Substitutions in a minibinder against archaemetzincin

The target is archaemetzincin from Euryarchaeota.

Target sequence: MAECPGVTLIPIGGVDPIILQWLKEDIPKILSLPVTDSHPLPLFSHAFRRDRNQYLADDLLANLSPIIHDKNTLSLGITDADIYTAGLNFVFGIAATGRALISTFRLRPEAYGMPPNPRVYRWRVLTEAVHECGHALGLPHCEHPGCVMFFSNSIADTDRKGPEFCFRCRRRIEWVKMGNRTDFHSSFQ

Starting binder sequence: MYEIIYVSGSLDQQTFDELGDEDREDLLELFQLLNNRDASDPTPAELRRAFRAYRAYERRLQERRRQ

Backbone model:
């Protein structure tokens, strides 16, 4: 296994450049991984579901391949489109090994009838980005409600947990960044 | 080999209606705990219960994706 060299940001469709700037500044502070931009991808119309007025997250994630970049670099897709997957009304994000996607659509305070608030918006974007990167590195959901790897059913869950790993998940992140991938349900590491 | 896909989002009624009676009880508890909030935040014990229910739901999602 090879060490993870960093995170590549891949905008999908029109994404406010400030979001990319925030993630380039903020992700390294949490993950200790460098962050670079890549060429944007289009927001493919075949992913759109007219009966839902949403894009299928699974289709957008499938277009993010670790092979497009360095094979151990994480791909983090960013979209402003509203996304869902089967079984959920919407998702903030979706991830598989080596690749992750977040939607900023429901992270804005305006989505909840609140005035614009860049500090809250930036915090939410970071929280979801780090969460999905954690999954792309192999971490499962965490049982600690204050850990970034705790699940989010609503924006209140995202706001409550914030972008920081608990002690156990922080150690797991450092372990997997070195190219070590183990079953985190095992007590042996 | 199967690819594990993680999701972060809001459960819906249609998923609730598609589940068997055992899973339906767990998801109903999750919905009530997380969505039927008053002015107070959930307690740590309530959050642990919600996590266990969510993990059961997550296992069902993984099984559906394999099929």
């Amino acid at each position: 296994m090879a060490e993870c060299p960093g995170v590549t940001l891949i905008p999908i469709g029109g994404v406010d450049p400030i979001i990319l700037q925030w993630l380039k500044e903020d992700i390294p502070k949490i993950l200790s991984l460098p962050v670079t931009d890549s060429h944007p991808l289009p927001l493919f119309s075949h992913a759109f579901r007219r009966d839902r007025n949403q894009y299928l997250a699974d289709d957008l994630l499938a277009n993010l391949s670790p092979i497009i970049h360095d094979k151990n670099t994480l791909s983090l897709g960013i979209t402003d489109a509203d996304i869902y997957t089967a079984g959920l009304n919407f998702v903030f994000g979706i991830a598989a090994t080596g690749r992750a996607l977040i939607s900023t659509f429901r992270l804005r305070p305006e989505a909840y009838g609140m005035p614009p608030n860049p500090r809250v918006y930036r915090w939410r974007v970071l929280t979801e980005a780090v969460h999905e990167c954690g999954h792309a590195l192999g971490l499962p959901h965490c049982e600690h409600p204050g850990c970034v790897m705790f699940f989010s059913n609503s924006i209140a869950d995202t706001d409550r947990k914030g972008p920081e790993f608990c002690f156990r998940c922080r150690r797991r992140i450092e372990w997997v960044k070195m190219g070590n991938r183990t079953d985190f349900h095992s007590s042996f590491q | 080999m199967y690819e594990i896909i993680y999701v972060s989002g809001s459960l819906d009624q249609q998923t609730f209606d598609e589940l068997g009676d055992e899973d339906r009880e767990d998801l109903l508890e999750l919905f009530q705990l997380l969505n039927n909030r008053d002015a107070s935040d959930p307690t740590p014990a309530e959050l642990r219960r919600a996590f266990r229910a969510y993990r059961a739901y997550e296992r069902r999602l993984q099984e559906r994706r394999r099929q």

All structures and binding effects here are predictions from computer-built interfaces, not measurements.

Variant 1. Q: Binder Val7 rests against target Thr85, Leu88 and Ile94, Gly9 hydrogen-bonds backbone to backbone with target Ser152, and Arg37 has no lasting contact. Briefly, what do Val7 to Ser, Gly9 to Phe and Arg37 to Trp do to binding?
A: They greatly impair predicted binding, leaving no reliable pose. Phenylalanine may crowd the binder's strand, but no substitution is isolated.

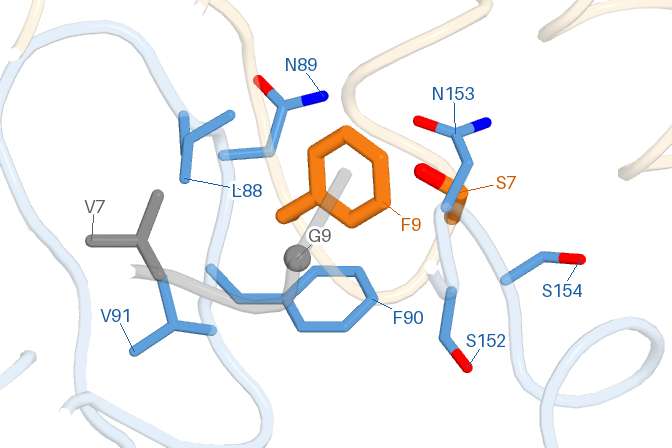
Gly9 to Phe and Val7 to Ser, overlaid on the earlier pose, with old side chains gray, new ones orange and target residues, including Leu88 and Ser152, blue. Here and below, any dashes link polar atoms that lie close in one sampled model; the discussion ignores those that don't recur across predictions.

Variant 2. Q: Binder Leu11 touches target Leu88 and hydrogen-bonds through its backbone to Asn89 and Asn153. In the third helix, Leu47 meets target Pro145 and Phe150, and Ala50 meets Phe151. Does binding get better or worse with Leu11 to Tyr, Leu47 to Tyr and Ala50 to Trp?
A: Worse, the model predicts, and the pose is uncertain. The added rings may be too bulky.

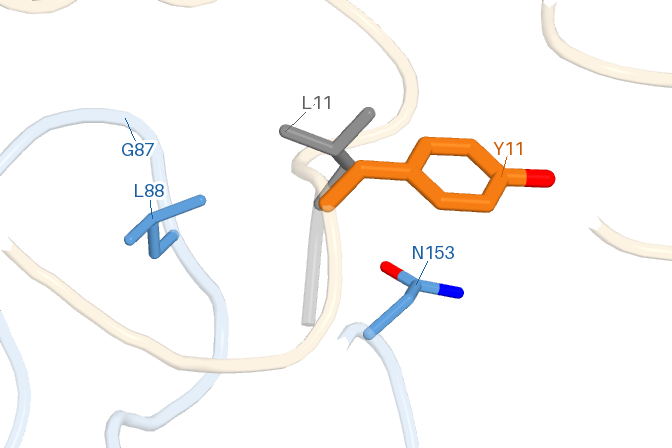
Leu11 to Tyr near target Gly87, Leu88 and Asn153.

Variant 3. Q: True or false: Val7 to Leu, at the strand position facing target Thr85, Leu88 and Ile94, would outperform the incumbent.
A: False; it is predicted to underperform badly, with no dependable pose. Both residues are hydrophobic, so leucine's extra length is the likely problem.

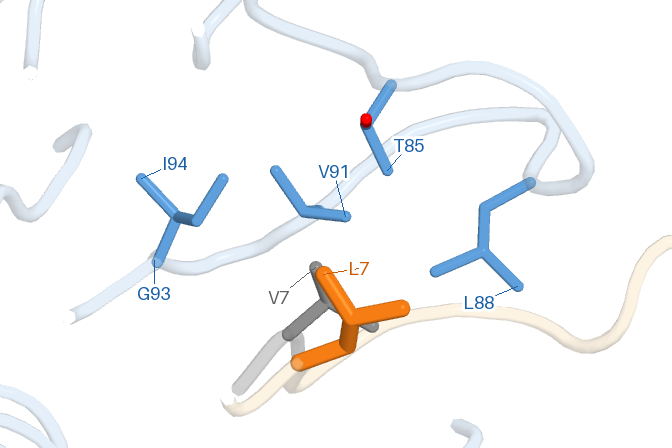
Val7 to Leu near target Thr85, Leu88 and Ile94.

Variant 4. Q: Binder Gly9 pairs with target Ser152, Asp12 touches target Asn89, and Phe51 covers target His141, Cys142, Glu143, Phe150 and Phe151. Do Gly9 to Arg, Asp12 to Glu and Phe51 to Tyr make a stronger or weaker binder?
A: A much weaker one, by prediction, with no trustworthy pose. Position 9 may lack room for a side chain, though the other substitutions could be responsible.

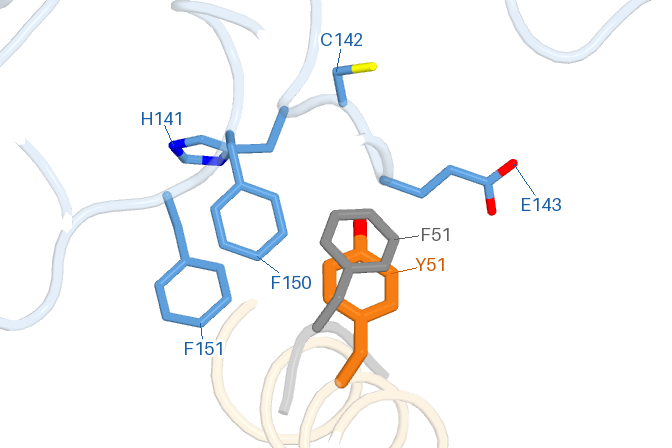
Phe51 to Tyr, overlaid on the earlier pose, near target His141, Glu143 and Phe151.

Variant 5. Q: Binder Ile4 grazes target Ala95, Ala96 and Thr97, while Tyr6 pairs with Ala95's backbone and lies against target His135 and Pro140. Characterise the effect of Ile4 to Val with Tyr6 to Ala.
A: Strongly unfavourable: predicted binding suffers and the pose is unresolved. Losing the ring plausibly removes an anchor, although Val4 may contribute.

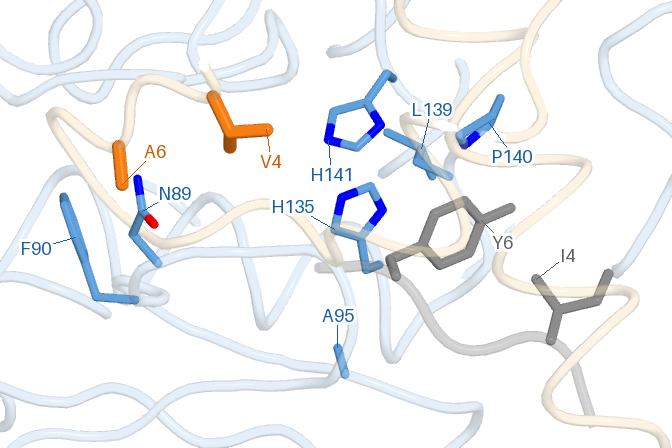
Tyr6 to Ala and Ile4 to Val, overlaid on the earlier pose, near target Ala95, His135 and Pro140.

Variant 6. Q: Binder Leu11 leans on target Leu88, and Glu58 hydrogen-bonds to target His141. Briefly, how do Leu11 to Gln and Glu58 to Arg affect binding?
A: They sharply impair it in the model, which finds no convincing pose. Either making a hydrophobic contact polar or reversing the charge beside His141 could explain this.

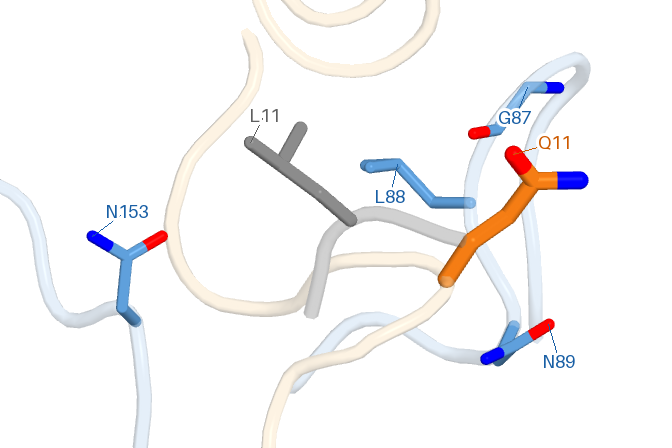
Leu11 to Gln near target Leu88, Asn89 and Asn153.

Variant 7. Q: Binder Leu34, in the second helix, contacts target Phe151 and Asn153. Is binding better or worse with Leu34 to Phe?
A: Worse, by prediction, with the placement in doubt. A rigid ring probably fits less well than leucine's branched chain.

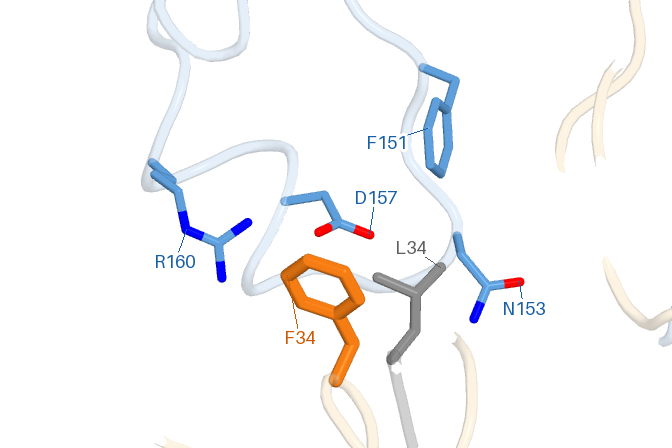
Leu34 to Phe, overlaid on the earlier pose, near target Phe151, Asn153 and Arg160.

Variant 8. Q: Binder Ile4 lies lightly by target Ala96, and Phe51 spans target His141 to Glu143, Phe150 and Phe151. True or false: Ile4 to Val with Phe51 to Leu would outperform the incumbent.
A: False; it falls far behind in predicted binding and lacks a credible pose. Leucine may cover this patch poorly, but Val4, shared with variant 5, is also suspect.

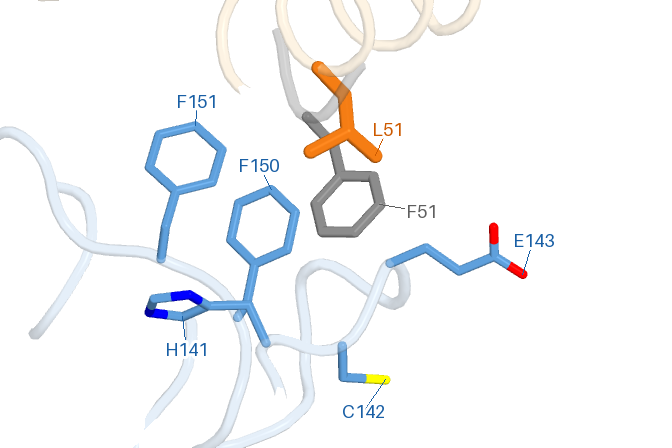
Phe51 to Leu, overlaid on the earlier pose, near target His141, Phe150 and Phe151.

Variant 9. Q: Binder Val7 sits against target Thr85, Leu88 and Ile94. Does Val7 to Ala give a stronger or weaker binder?
A: A stronger predicted binder, and the new incumbent. Ala7 only brushes those residues and target Val91, Gly93 and His141, while binder Tyr57 loses its packing against Leu88. Given leucine's result, a smaller side chain probably lets the strand settle into a tight space.

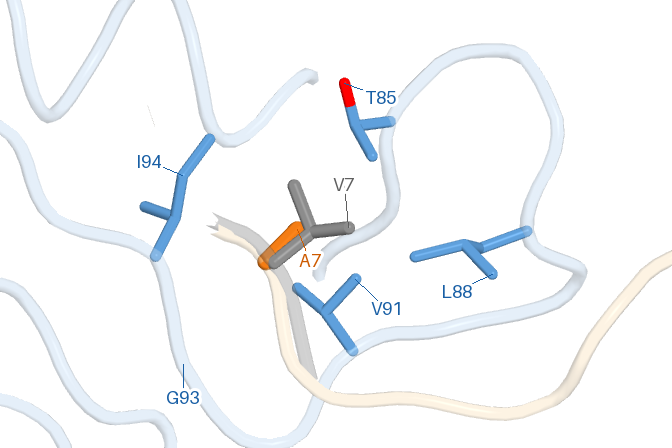
Val7 to Ala near target Thr85, Leu88, Gly93 and Ile94.

Variant 10. Q: Binder Leu11 touches target Leu88, Leu34 now meets target Phe150 and Arg160, and Arg48 skims target Glu143. Characterise the effect of Leu11 to Ile, Leu34 to Gln and Arg48 to Ala.
A: Unfavourable: modelled binding suffers. Ile11 retains Leu88 but drops the backbone bond to target Asn89, Gln34 turns to hydrogen-bond with target Asp157, and Ala48 has no stable partner. Lost hydrophobic packing at 34 is one possible cause.

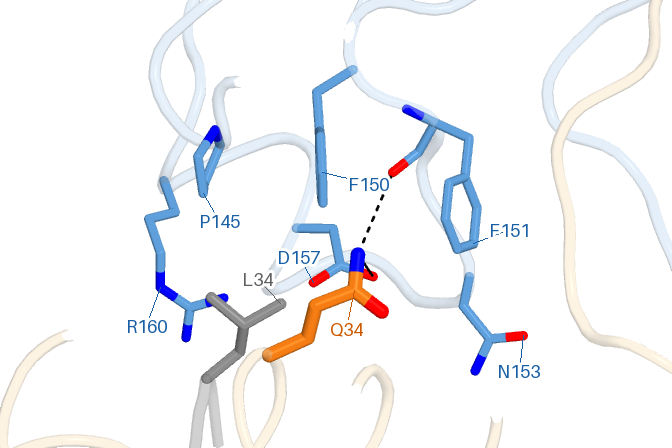
Leu34 to Gln near target Phe150, Asp157 and Arg160.

Variant 11. Q: Binder Tyr6 contacts target His135 and Pro140, Ala7 brushes target Ile94 and its neighbours, and Phe51 covers target His141 to Glu143. Briefly, what do Tyr6 to Phe, Ala7 to Phe and Phe51 to Glu do to binding?
A: They severely impair predicted binding, and no clear pose emerges. Phe7 probably overfills its site, and Glu51 may repel Glu143.

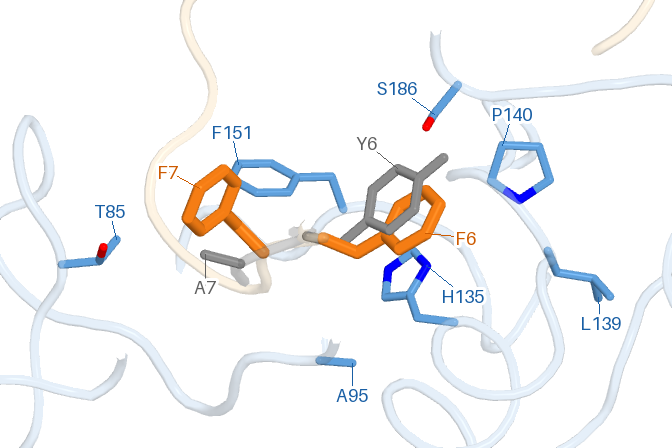
Tyr6 to Phe and Ala7 to Phe near target Thr85, His135 and Pro140.

Variant 12. Q: Binder Arg24, in the second helix, makes no persistent target contact. Does binding get better or worse with Arg24 to Leu?
A: Much worse, the model predicts, without a reliable pose. The contacts do not explain this; perhaps arginine supports the binder's own fold.

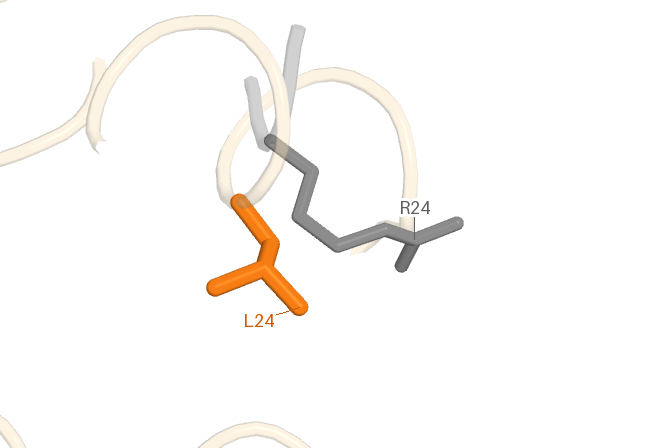
Arg24 to Leu, with no target residue near enough to draw.

Variant 13. Q: Binder Ser10 hydrogen-bonds with target Asn89 and Phe90, Leu47 touches target Pro145, and Phe51 covers target His141 to Glu143. True or false: Ser10 to Gln, Leu47 to Ile and Phe51 to Met would outperform the incumbent.
A: True, as predicted binding improves, and this becomes the incumbent. Gln10 keeps the bonds and reaches target Asn153, Ile47 adds Glu143, and Met51 lies against Glu143, Phe150 and Phe151. Binder Asn35 gains a hydrogen bond to target Arg160, though Leu11 loses its bond to Asn89. Flexible methionine may suit the aromatic patch, but credit cannot be divided.

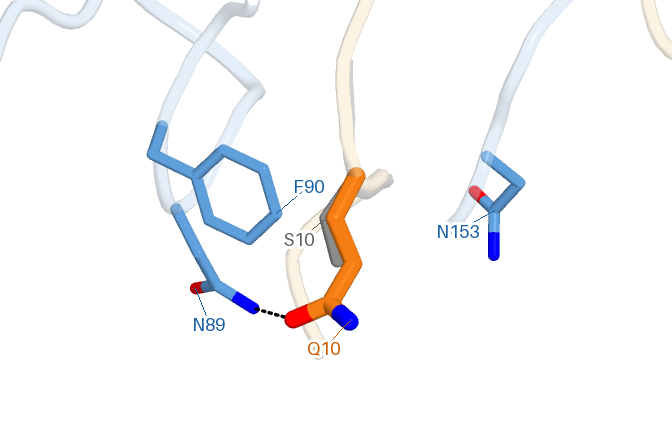
Ser10 to Gln near target Asn89, Phe90 and Asn153.

Variant 14. Q: Binder Tyr6 lies against target His135 and Pro140, Leu11 against target Leu88, and Leu30 against target Phe151. Do Tyr6 to His, Leu11 to Ile and Leu30 to Met make a stronger or weaker binder?
A: A far weaker one, by prediction. Ile11 preserves its contacts, but His6 loses Pro140, Met30 loses Phe151, and binder Arg55 loses a hydrogen bond to target His141. Reduced hydrophobic coverage is a plausible reason.

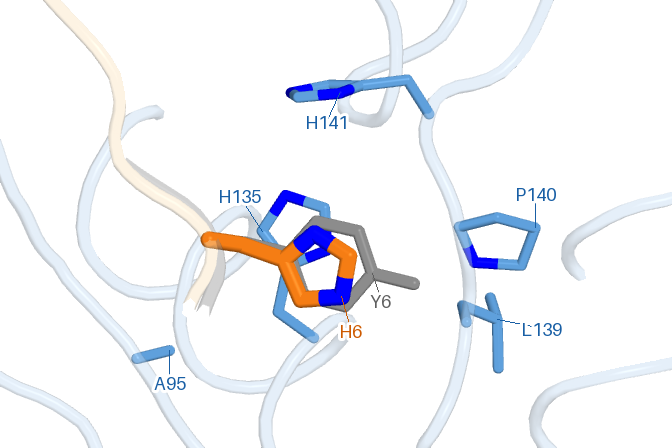
Tyr6 to His near target Ala95, His135 and Pro140.

Variant 15. Q: Binder Ser8 pairs with the backbone of target Phe92 and Gly93, and Tyr57 touches target Leu88. Characterise the effect of Ser8 to Thr with Tyr57 to Phe.
A: Favourable: computed binding improves, making this the incumbent. Thr8 keeps the pairing, adds hydrogen bonds to target His131 and Glu132, and nestles against His131 and Ser152. Phe57 retains Leu88. Threonine's strand-favouring branch may position its hydroxyl well, though neither substitution is tested alone.

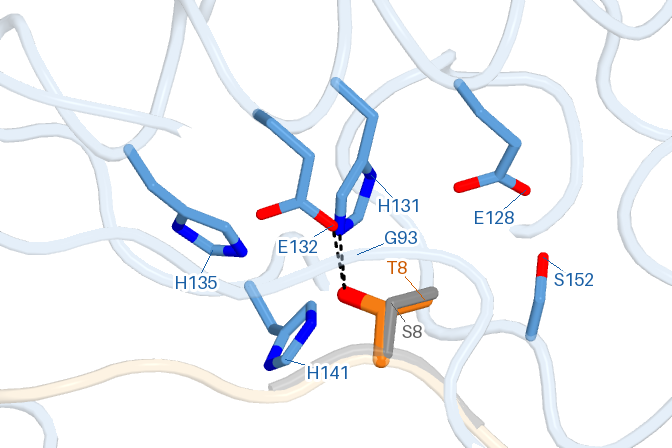
Ser8 to Thr near target His131, Glu132 and Ser152.

Variant 16. Q: Binder Leu34 contacts target Phe150 and Arg160, also hydrogen-bonding to Arg160 through its backbone. Briefly, what does Leu34 to Gln alone do to binding?
A: It greatly impairs predicted binding. Gln34 keeps Phe150 but trades Arg160 for target Asp157, and binder Thr8 loses its bond to target Glu132. With phenylalanine also losing, this site appears to prefer a medium-sized aliphatic residue.

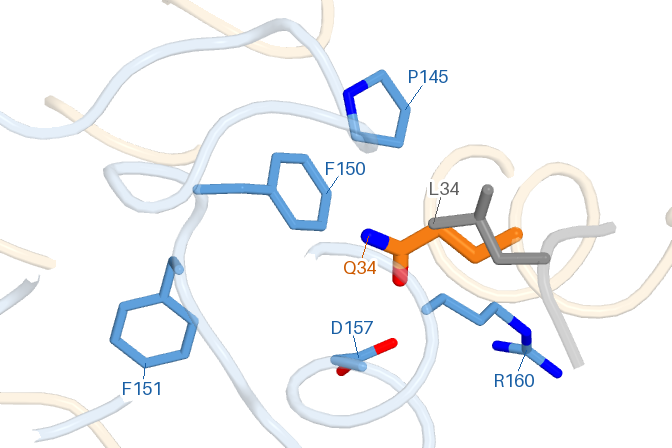
Leu34 to Gln near target Phe150, Asp157 and Arg160.

The best design is variant 15, carrying Val7 to Ala, Ser8 to Thr, Ser10 to Gln, Leu47 to Ile, Phe51 to Met and Tyr57 to Phe. It is predicted to bind far better than the start, with a confidently modelled interface.

Final binder sequence: MYEIIYATGQLDQQTFDELGDEDREDLLELFQLLNNRDASDPTPAEIRRAMRAYRAFERRLQERRRQ

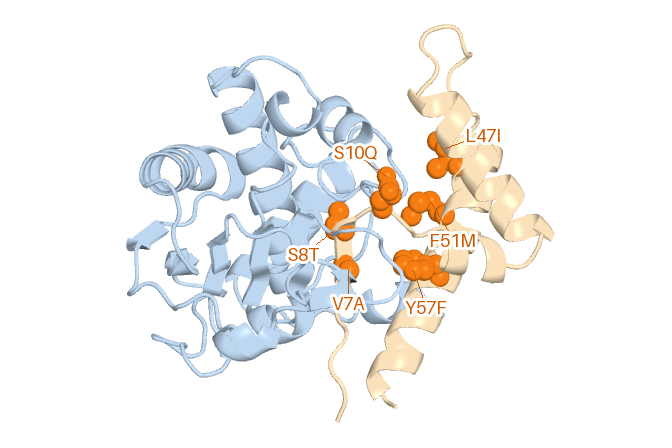
The final complex, with the target pale blue, the binder pale orange and substituted side chains as orange spheres.

The predictions favour a binder whose residues 6 to 10 pair with the target's backbone at Ala95, Gly93, Phe92, Phe90, Asn89 and Ser152. That segment does best with tyrosine at 6 against target His135 and Pro140, small alanine at 7, threonine at 8 bonding to target His131 and Glu132, glycine at 9 and glutamine at 10.

Around it, they favour hydrophobic side chains: binder Leu11 and Phe57 on target Leu88, and binder Leu30, Leu34, Ile47 and Met51 across target Pro145, Phe150 and Phe151. Binder Glu58 keeps its hydrogen bond to target His141. The clearest things to avoid are extra bulk at 7, phenylalanine or glutamine at 34, and leucine in place of Arg24. Replacing Tyr6, Gly9 or Leu11 also looks unfavourable, though that evidence comes only from combined substitutions.